Mutating a minibinder against an Acidobacteriota arginine repressor

The binder covers a surface of helices, loops and a short stretch of strand on the arginine repressor of an Acidobacteriota bacterium. The sequence shown may be only one domain of that protein.

Target: MTPDQKILSVISGQDVTSQSQLKSLLAERGLHLNQSTLSRRLKALSVEKQQGAYRIVNQAGDSLPSATIISAPPNLVILRTPAGFAAALAYVVDQQISKDLIAGTVAGEDTVMIAIASPQMFQSAVREIKILLKLKD

Starting binder, 84 residues: GKEVEILKKKIGGKTIIVEGETEKIEVELEPLSEDFLQIRVGKKRFIVNVKNSKKLRFKLIDSPKGKFLVVFTDNGDIFVLEVQ

Folding the sequences together gives this model.
């Protein structure tokens, strides 16, 4: 394990609430860093305290960017996205949603228009899109 | 642009080329642990959780506001990284 790998392993495995605690946990694992060196490594790893514990703040997270879904029956679903993200989200939708459910997408800056394959597929398509975006019914 | 696929265990500090519609970018991949992968494009750096994934796919998407690197894992996680 590299020094940075040990740091990430420790902060991922338990809540670490101070730099002194982190130094002690790292020392138990054979890594001895002074406070200034540790501080520089944490900055380089994008690790900061959030809500009292060290977290990786540049982590992209576990899900897609936030989106709002707007149904336009019988054959159109609209996604509103953070500005600039629409093209990427449209690509994801095209890759993850069956062509039996959607015919295609068009993206602007903050809007994805999703063409539903047929009126009969509308509710199934909406359900699958909501699952992909982790939205509640 | 084409997707680029790589096995996680073969990443080992590699630089890959990902092509978009107008240009290509160099993407530096550095495993930080078995669970975390550092992705660097120019001055931008991202650390993504790739736990339980064995392979990754990369796609560059152009937008008027910038460029986005989409990362698909085989464990179902998808990351959208604003790289430019």
């Amino acid at each position: 394990m590299t020094p940075d790998q040990k740091i990430l392993s420790v902060i991922s495995g338990q809540d670490v609430t101070s730099q002194s605690q982190l130094k002690s946990l790292l020392a138990e694992r054979g890594l001895h860093l002074n406070q200034s060196t540790l501080s520089r490594r944490l900055k380089a790893l994008s690790v900061e305290k959030q809500q009292g514990a060290y977290r990786i703040v540049n982590q992209a997270g576990d899900s897609l960017p936030s989106a709002t879904i707007i149904s336009a029956p019988p054959n159109l679903v609209i996604l509103r996205t953070p500005a600039g993200f629409a093209a990427a989200l449209a690509y994801v939708v095209d890759q993850q949603i069956s062509k039996d459910l959607i015919a295609g997408t068009v993206a602007g800056e903050d809007t994805v228009m999703i063409a539903i394959a047929s009126p009969q597929m509308f509710q199934s398509a909406v359900r699958e899109i909501k699952i992909l975006l982790k939205l509640k019914d | 642009g084409k997707e680029v696929e790589i096995l996680k265990k073969k990443i080992g500090g590699k630089t890959i080329i990902v092509e978009g519609e107008t240009e290509k970018i160099e993407v530096e991949l550095e495993p930080l642990s078995e669970d975390f992968l550092q992705i660097r494009v120019g001055k931008k750096r991202f650390i993504v959780n790739v736990k339980n994934s064995k392979k990754l796919r990369f796609k560059l998407i152009d937008s008027p506001k910038g460029k986005f690197l989409v990362v698909f894992t085989d464990n179902g996680d998808i990351f959208v990284l604003e790289v430019q």

Every structure here is computed, and each change in binding is a model's estimate of interface quality, not a measurement. Mutations always refer to the binder. Each variant is built on and compared with the template, the leading design at that point.

1. Binder Arg45 hydrogen-bonds to the target's Ser46 and Ala44 backbone, while Gly66 and Asp77 have no steady partner. What do p.Arg45Lys, p.Gly66Arg and p.Asp77Lys do? Together they are expected to help, and the variant becomes the template. Lys45 keeps only the Ser46 bond, and Lys77 grazes target Asp62. Arg66 bonds to the target's Ala83 backbone and lies against Gly84 and Phe85. That new reach plausibly contributes, though no mutation is tested alone.

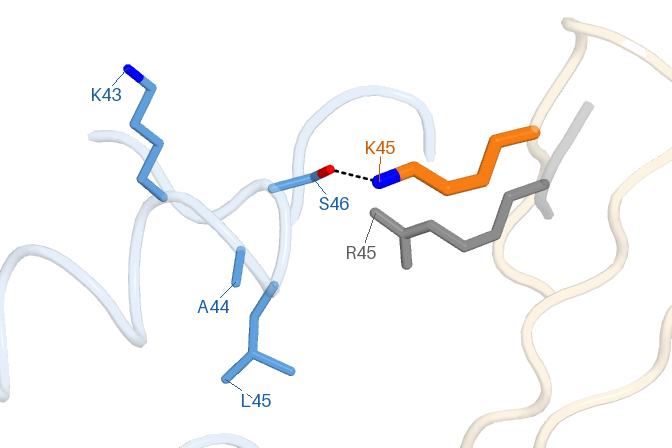
The p.Arg45Lys site beside target Lys43, Ala44, Leu45 and Ser46, with the old side chain gray, the new one orange and target residues blue. In every panel, a dashed line is a polar contact in that particular model; a bond that most other predictions lack is treated as absent in the text.

2. Binder Glu3 bonds to and rests on target Tyr91, Phe79 covers the target's Ala60–Asp62 loop, and Leu81 skims Ala60. How do p.Glu3Ala, p.Phe79Ile and p.Leu81Arg fare? The variant underperforms in silico. Ala3 cannot make the bond, Ile79 reaches only Ala60, and Arg81 finds little to hold. Losing the bond or the ring's coverage could explain it.

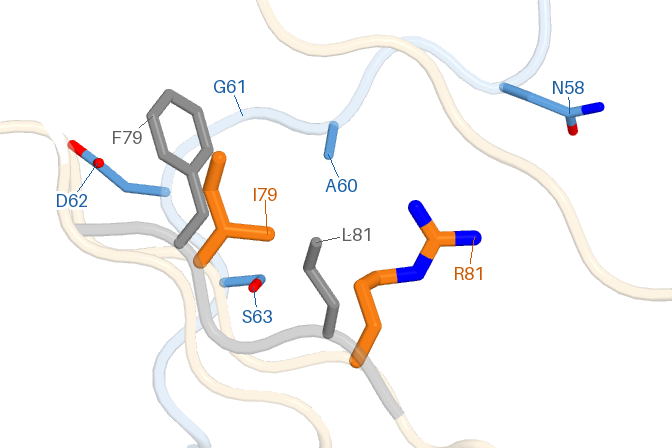
The p.Phe79Ile and p.Leu81Arg sites with target Asn58 and Ala60 through Ser63.

3. Binder Lys45 bonds to target Ser46, Phe72 meets target Tyr91, Gln95 and Gln96, and Phe79 spans the Ala60–Asp62 loop. What follows from p.Lys45Arg, p.Phe72Leu and p.Phe79Tyr? Predicted binding is about the same, so the template stays. Arg45 keeps the bond, Tyr79 covers the same loop, and Leu72 gives up only Gln96. These conservative swaps seem to preserve what matters.

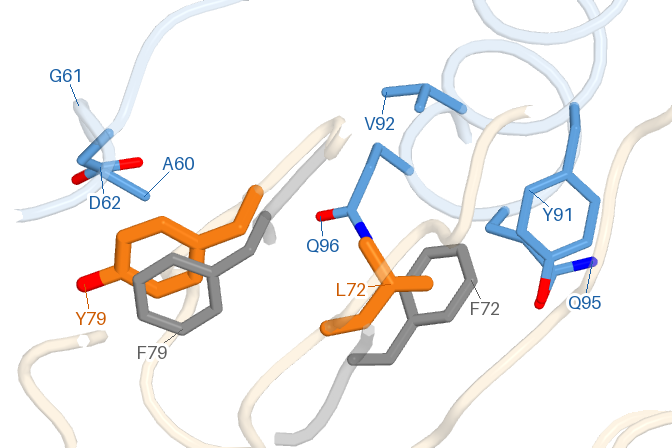
The p.Phe79Tyr and p.Phe72Leu sites with target Ala60 through Asp62, Tyr91, Val92, Gln95 and Gln96.

4. What happens with p.Leu32Val, p.Arg66His and p.Glu82His, when binder Leu32 touches target Leu8, Arg66 holds the target's Ala83–Phe85 stretch, and Glu82 brushes Phe85? The combination is expected to hurt. Val32 moves to target Leu45, His82 has no steady contact, and His66 keeps only Gly84. Histidine may be too short to reach the Ala83 backbone.

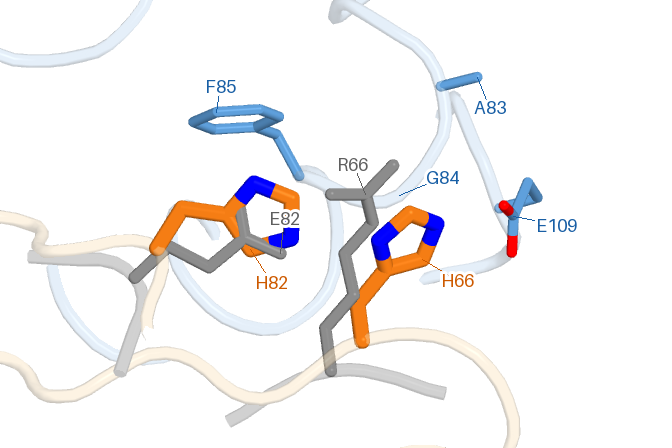
The p.Arg66His and p.Glu82His sites with target Ala83, Gly84, Phe85 and Glu109.

5. Binder Leu32 sits against target Leu8, Phe36 against target Ile56 and Gln59, and Val48 just reaches target Ala60. How do p.Leu32Tyr, p.Phe36Tyr and p.Val48Phe compare? They underperform in silico. Tyr32 adds contact with target Leu45, including a bond to its backbone, and Phe48 settles on Ala60, but Tyr36 leaves Ile56. That loss may outweigh the gains, though the contacts give no clear answer.

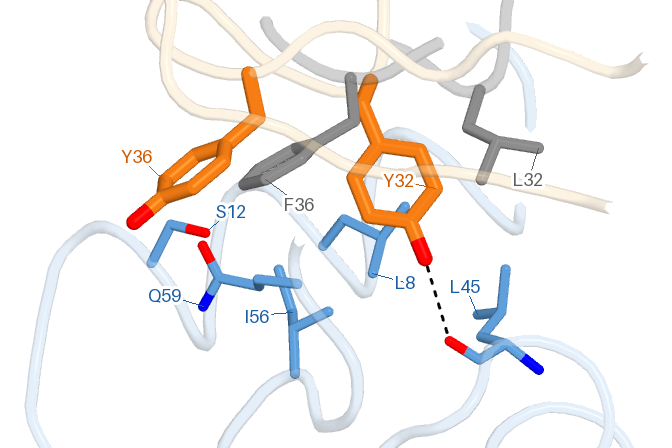
The p.Leu32Tyr and p.Phe36Tyr sites with target Leu8, Ser12, Leu45, Ile56 and Gln59.

6. Binder Lys59 leans on target Tyr91, Ile61 covers target Ala87, Ala88 and Tyr91, and Leu81 skims target Ala60. What is the effect of p.Lys59Tyr, p.Ile61Glu and p.Leu81Met? The set is expected to hurt. Tyr59 still meets Tyr91 and Met81 gains firmer contact with Ala60. Glu61 loses Tyr91 and puts a charge against the alanines, which probably suits this nonpolar patch poorly.

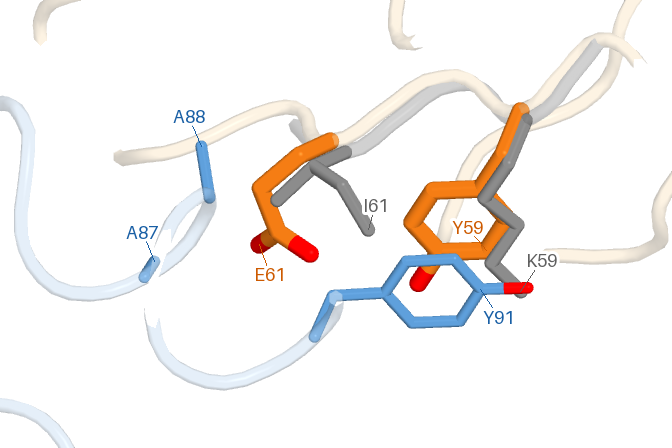
The p.Ile61Glu and p.Lys59Tyr sites with target Ala87, Ala88 and Tyr91.

7. Binder Arg57 grazes target Gln95, Lys59 lies on target Tyr91, and Lys77 grazes target Asp62. Where do p.Arg57Lys, p.Lys59Tyr and p.Lys77Tyr lead? This variant underperforms by a wide margin in silico. Each new residue keeps its predecessor's partner, so the contacts do not explain the drop. Removing positive charge, particularly near Asp62, is one possibility.

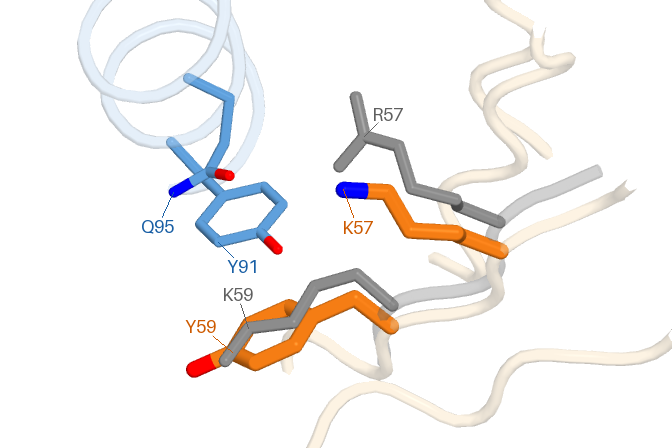
The p.Lys59Tyr and p.Arg57Lys sites with target Tyr91 and Gln95.

8. Binder Phe36 touches target Ile56 and Gln59, Ile47 touches Ile56 and pairs with the target's Ala60 backbone, and Val80 meets target Pro65. What comes of p.Phe36Tyr, p.Ile47Val and p.Val80Ile? The variant outperforms the template in silico and replaces it. Tyr36 keeps Ile56. Val47 adds contact with Gln59 and a backbone bond to target Asn58, while Ile80 extends to target Leu64 and Ala88. Elsewhere, binder Gln38 bonds to target Ser46, and Leu32 shifts from target Leu8 to Leu45. Closer backbone pairing and fuller hydrophobic contact are likely contributors.

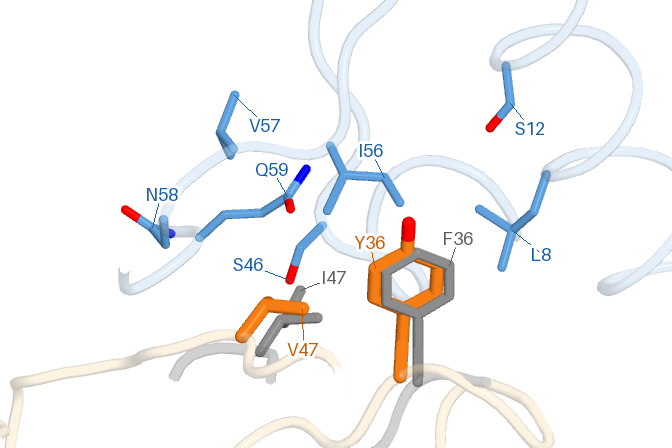
The p.Ile47Val and p.Phe36Tyr sites with target Leu8, Ser12, Ser46 and Ile56 through Gln59.

9. How does the binder respond to p.Lys45Gln, p.Asp62Tyr and p.Arg66Ala, given that its Lys45 now only brushes target Ser46 and Asn58, its Asp62 has no steady partner, and its Arg66 holds target Ala83 through Phe85? These mutations are expected to hurt. Gln45 and Tyr62 make only glancing contacts, Ala66 makes no steady ones, and binder Glu3 lets go of target Tyr91. The missing arginine is a likely cause.

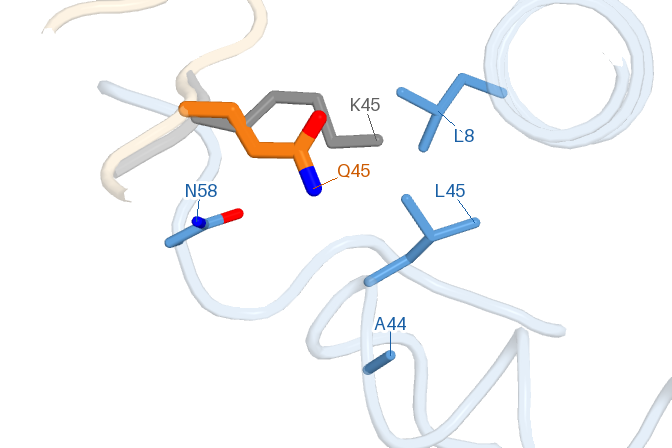
The p.Lys45Gln site with target Leu8, Ala44, Leu45 and Asn58, the old binder overlaid on the new pose.

10. Binder Arg57 skims target Gln95 and Gln96, Phe68 covers target Gly84, Phe85 and Ala88, and Phe72 meets target Tyr91, Val92 and Gln95. What do p.Arg57Lys, p.Phe68Leu and p.Phe72Leu bring? They are expected to help, and all enter the template. Lys57 bonds to Gln95, Leu68 keeps Phe85, and Leu72 keeps Tyr91 and Gln95. Binder Val70 now meets Ala88 and Tyr91, and Lys77 rests on target Asp62. Smaller side chains may let the sheet settle against the helix. Since p.Arg57Lys also appears in variant 7 and p.Phe72Leu in variant 3, their effects seem to depend on context.

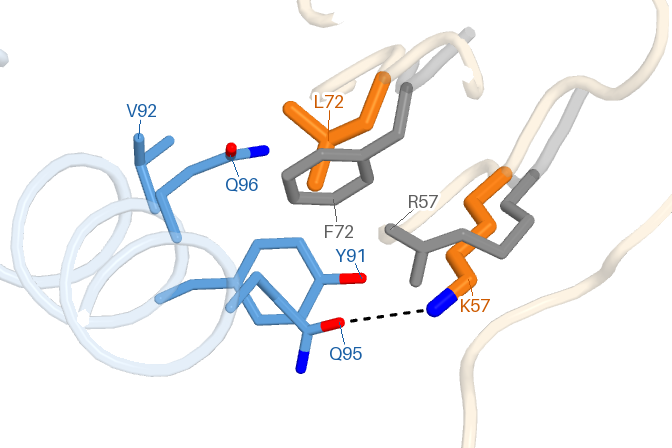
The p.Phe72Leu and p.Arg57Lys sites with target Tyr91, Val92, Gln95 and Gln96.

11. Binder Gly1 has no steady contact, Val48 skims target Ala60, and Ile61 covers target Ala87 and Ala88. What changes with p.Gly1Ser, p.Val48Ile and p.Ile61Val? The variant roughly ties in silico and is not kept. Ser1 stays free, Ile48 remains marginal, and Val61 covers the same alanines, suggesting that a smaller nonpolar side chain suffices there.

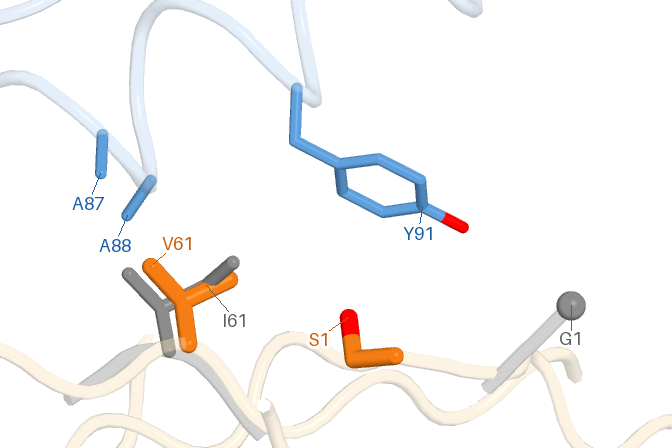
The p.Ile61Val and p.Gly1Ser mutations, with target Ala87, Ala88 and Tyr91.

12. What about p.Gly13Lys, p.Val48Ile and p.Glu82Asp, where only binder Val48 has even a light contact, with target Ala60? No real change in binding is expected, and the template stands. Lys13 and Asp82 find no steady partner and Ile48 still grazes Ala60, so these swaps probably lie too far out to matter.

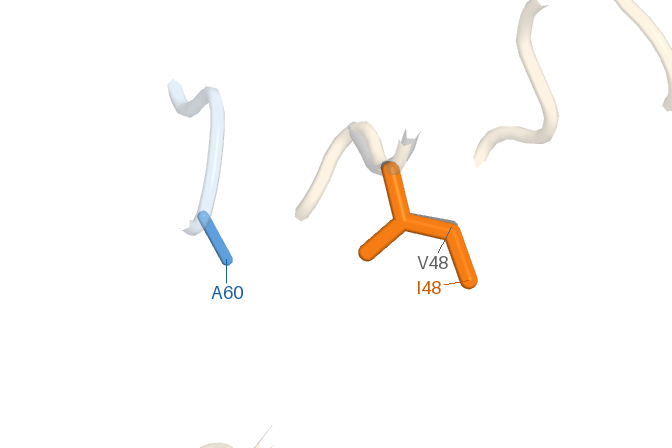
The p.Val48Ile site with target Ala60.

13. Binder Leu32 touches target Leu45, Val47 lies on target Ile56 and Gln59 while pairing with the Asn58 and Ala60 backbone, and Phe79 spans target Ala60 through Asp62. How do p.Leu32Phe, p.Val47Thr and p.Phe79Gln perform? The trio underperforms in silico. Phe32 moves to the target's Gln5, Leu8 and Ser9. Thr47 keeps Ile56 but loses the backbone pairing, and Gln79 retains only target Gly61. The polar replacements may loosen the hold on this loop.

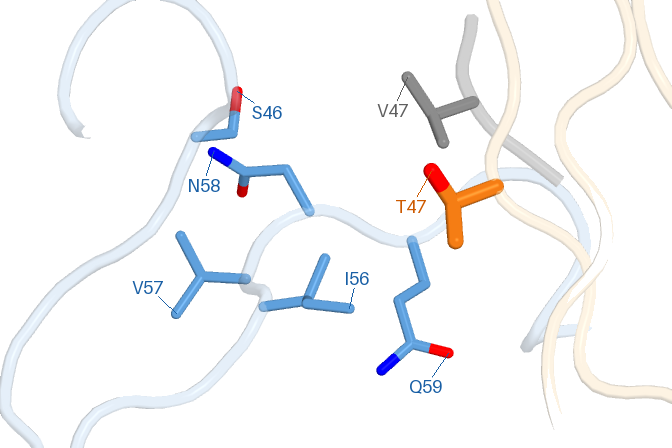
The p.Val47Thr site with target Ser46 and Ile56 through Gln59.

14. Binder Arg66 holds target Ala83 through Phe85, and Val70 meets target Ala88 and Tyr91. Binder Ile78 lies on target Leu64 and Val92, its backbone bonding to target Asp62 and Ser63. What results from p.Arg66His, p.Val70Ala and p.Ile78Asp? They are expected to hurt badly. The binder shifts position, His66 keeps only Gly84, and Ala70 only Tyr91. Asp78 bonds to target Gln96 but loses Leu64 and the backbone bonds. A charge at this hydrophobic spot may compound the other losses.

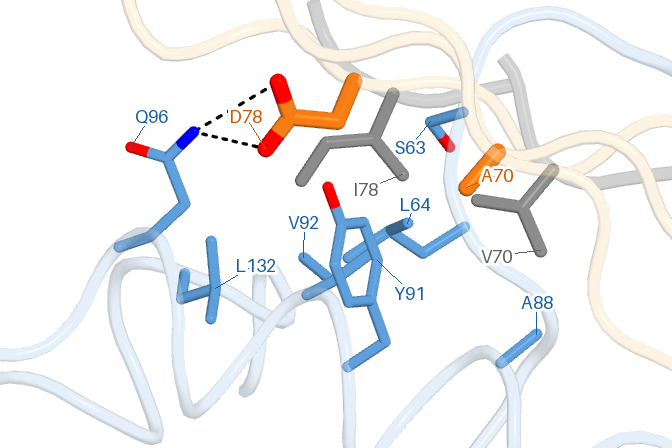
The p.Ile78Asp and p.Val70Ala sites with target Ser63, Leu64, Ala88, Tyr91, Val92, Gln96 and Leu132.

15. Binder Ser33 brushes target Gln5 and Leu8, Glu34 brushes Gln5, and Arg66 engages target Ala83 through Phe85. How do p.Ser33Ile, p.Glu34Ala and p.Arg66Phe turn out? In silico, the variant underperforms. Ile33 gains a hold on Leu8, Ala34 has no steady contact, and Phe66 touches only Gly84. A ring cannot donate arginine's hydrogen bond, so bulk alone appears insufficient.

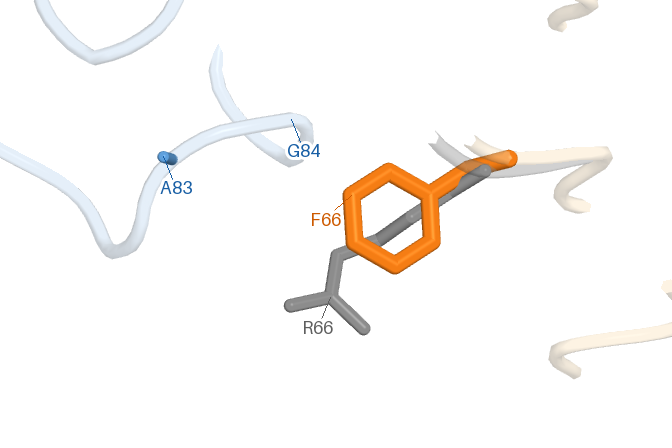
The p.Arg66Phe site with target Ala83 and Gly84, the old binder overlaid on the new pose.

16. Binder Ser33 skims target Gln5 and Leu8, Val47 fits along target Ile56 and Asn58 through Ala60, and Lys77 rests on target Asp62. What do p.Ser33Asp, p.Val47Ala and p.Lys77Ser do? The change is expected to hurt. Asp33 remains marginal, Ala47 only grazes its partners, and Ser77 leaves Asp62. Binder Ile78 also loses its backbone bonds. The shorter side chains probably leave the target's loop less well supported.

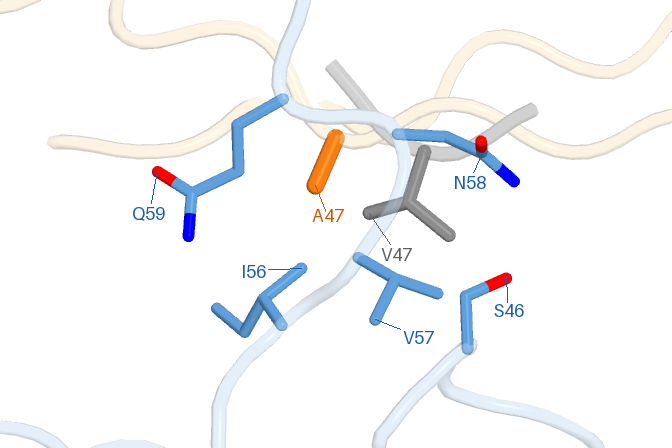
The p.Val47Ala site with target Ser46 and Ile56 through Gln59.

The best design is variant 10, which carries the mutations of variants 1, 8 and 10. It far outperforms the starting binder in silico, and its interface is predicted with confidence.

Final binder: GKEVEILKKKIGGKTIIVEGETEKIEVELEPLSEDYLQIRVGKKKFVVNVKNSKKLKFKLIDSPKRKLLVVLTDNGKIFILEVQ

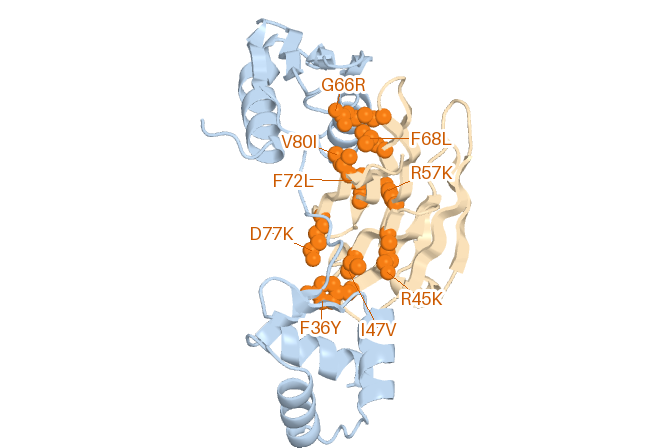
The final complex, with the target pale blue, the binder pale orange and side chains that differ from the start as orange spheres.

Because mutations come in groups, the preferences at single positions are inferences. Along the target's Ile56–Pro65 stretch, the predictions favor backbone pairing supported by nonpolar side chains: binder Val47, Ile78 and Ile80, with an aromatic ring at 79 and lysine at 77 beside target Asp62. Against the target's Phe85–Gln95 helix, they favor moderately sized hydrophobic residues, namely isoleucine or valine at binder position 61, Leu68, Val70 and Leu72. Around these, binder Arg66 bonds to the target's Ala83 backbone, Glu3 to Tyr91, Lys57 to Gln95 and Gln38 to Ser46.

The predictions disfavor replacing binder Arg66, Leu32 or Lys59, since every variant that does so underperforms. They also argue against acidic residues at 61 or 78, threonine or alanine at 47, and losing the ring at 79 or the positive charge at 77.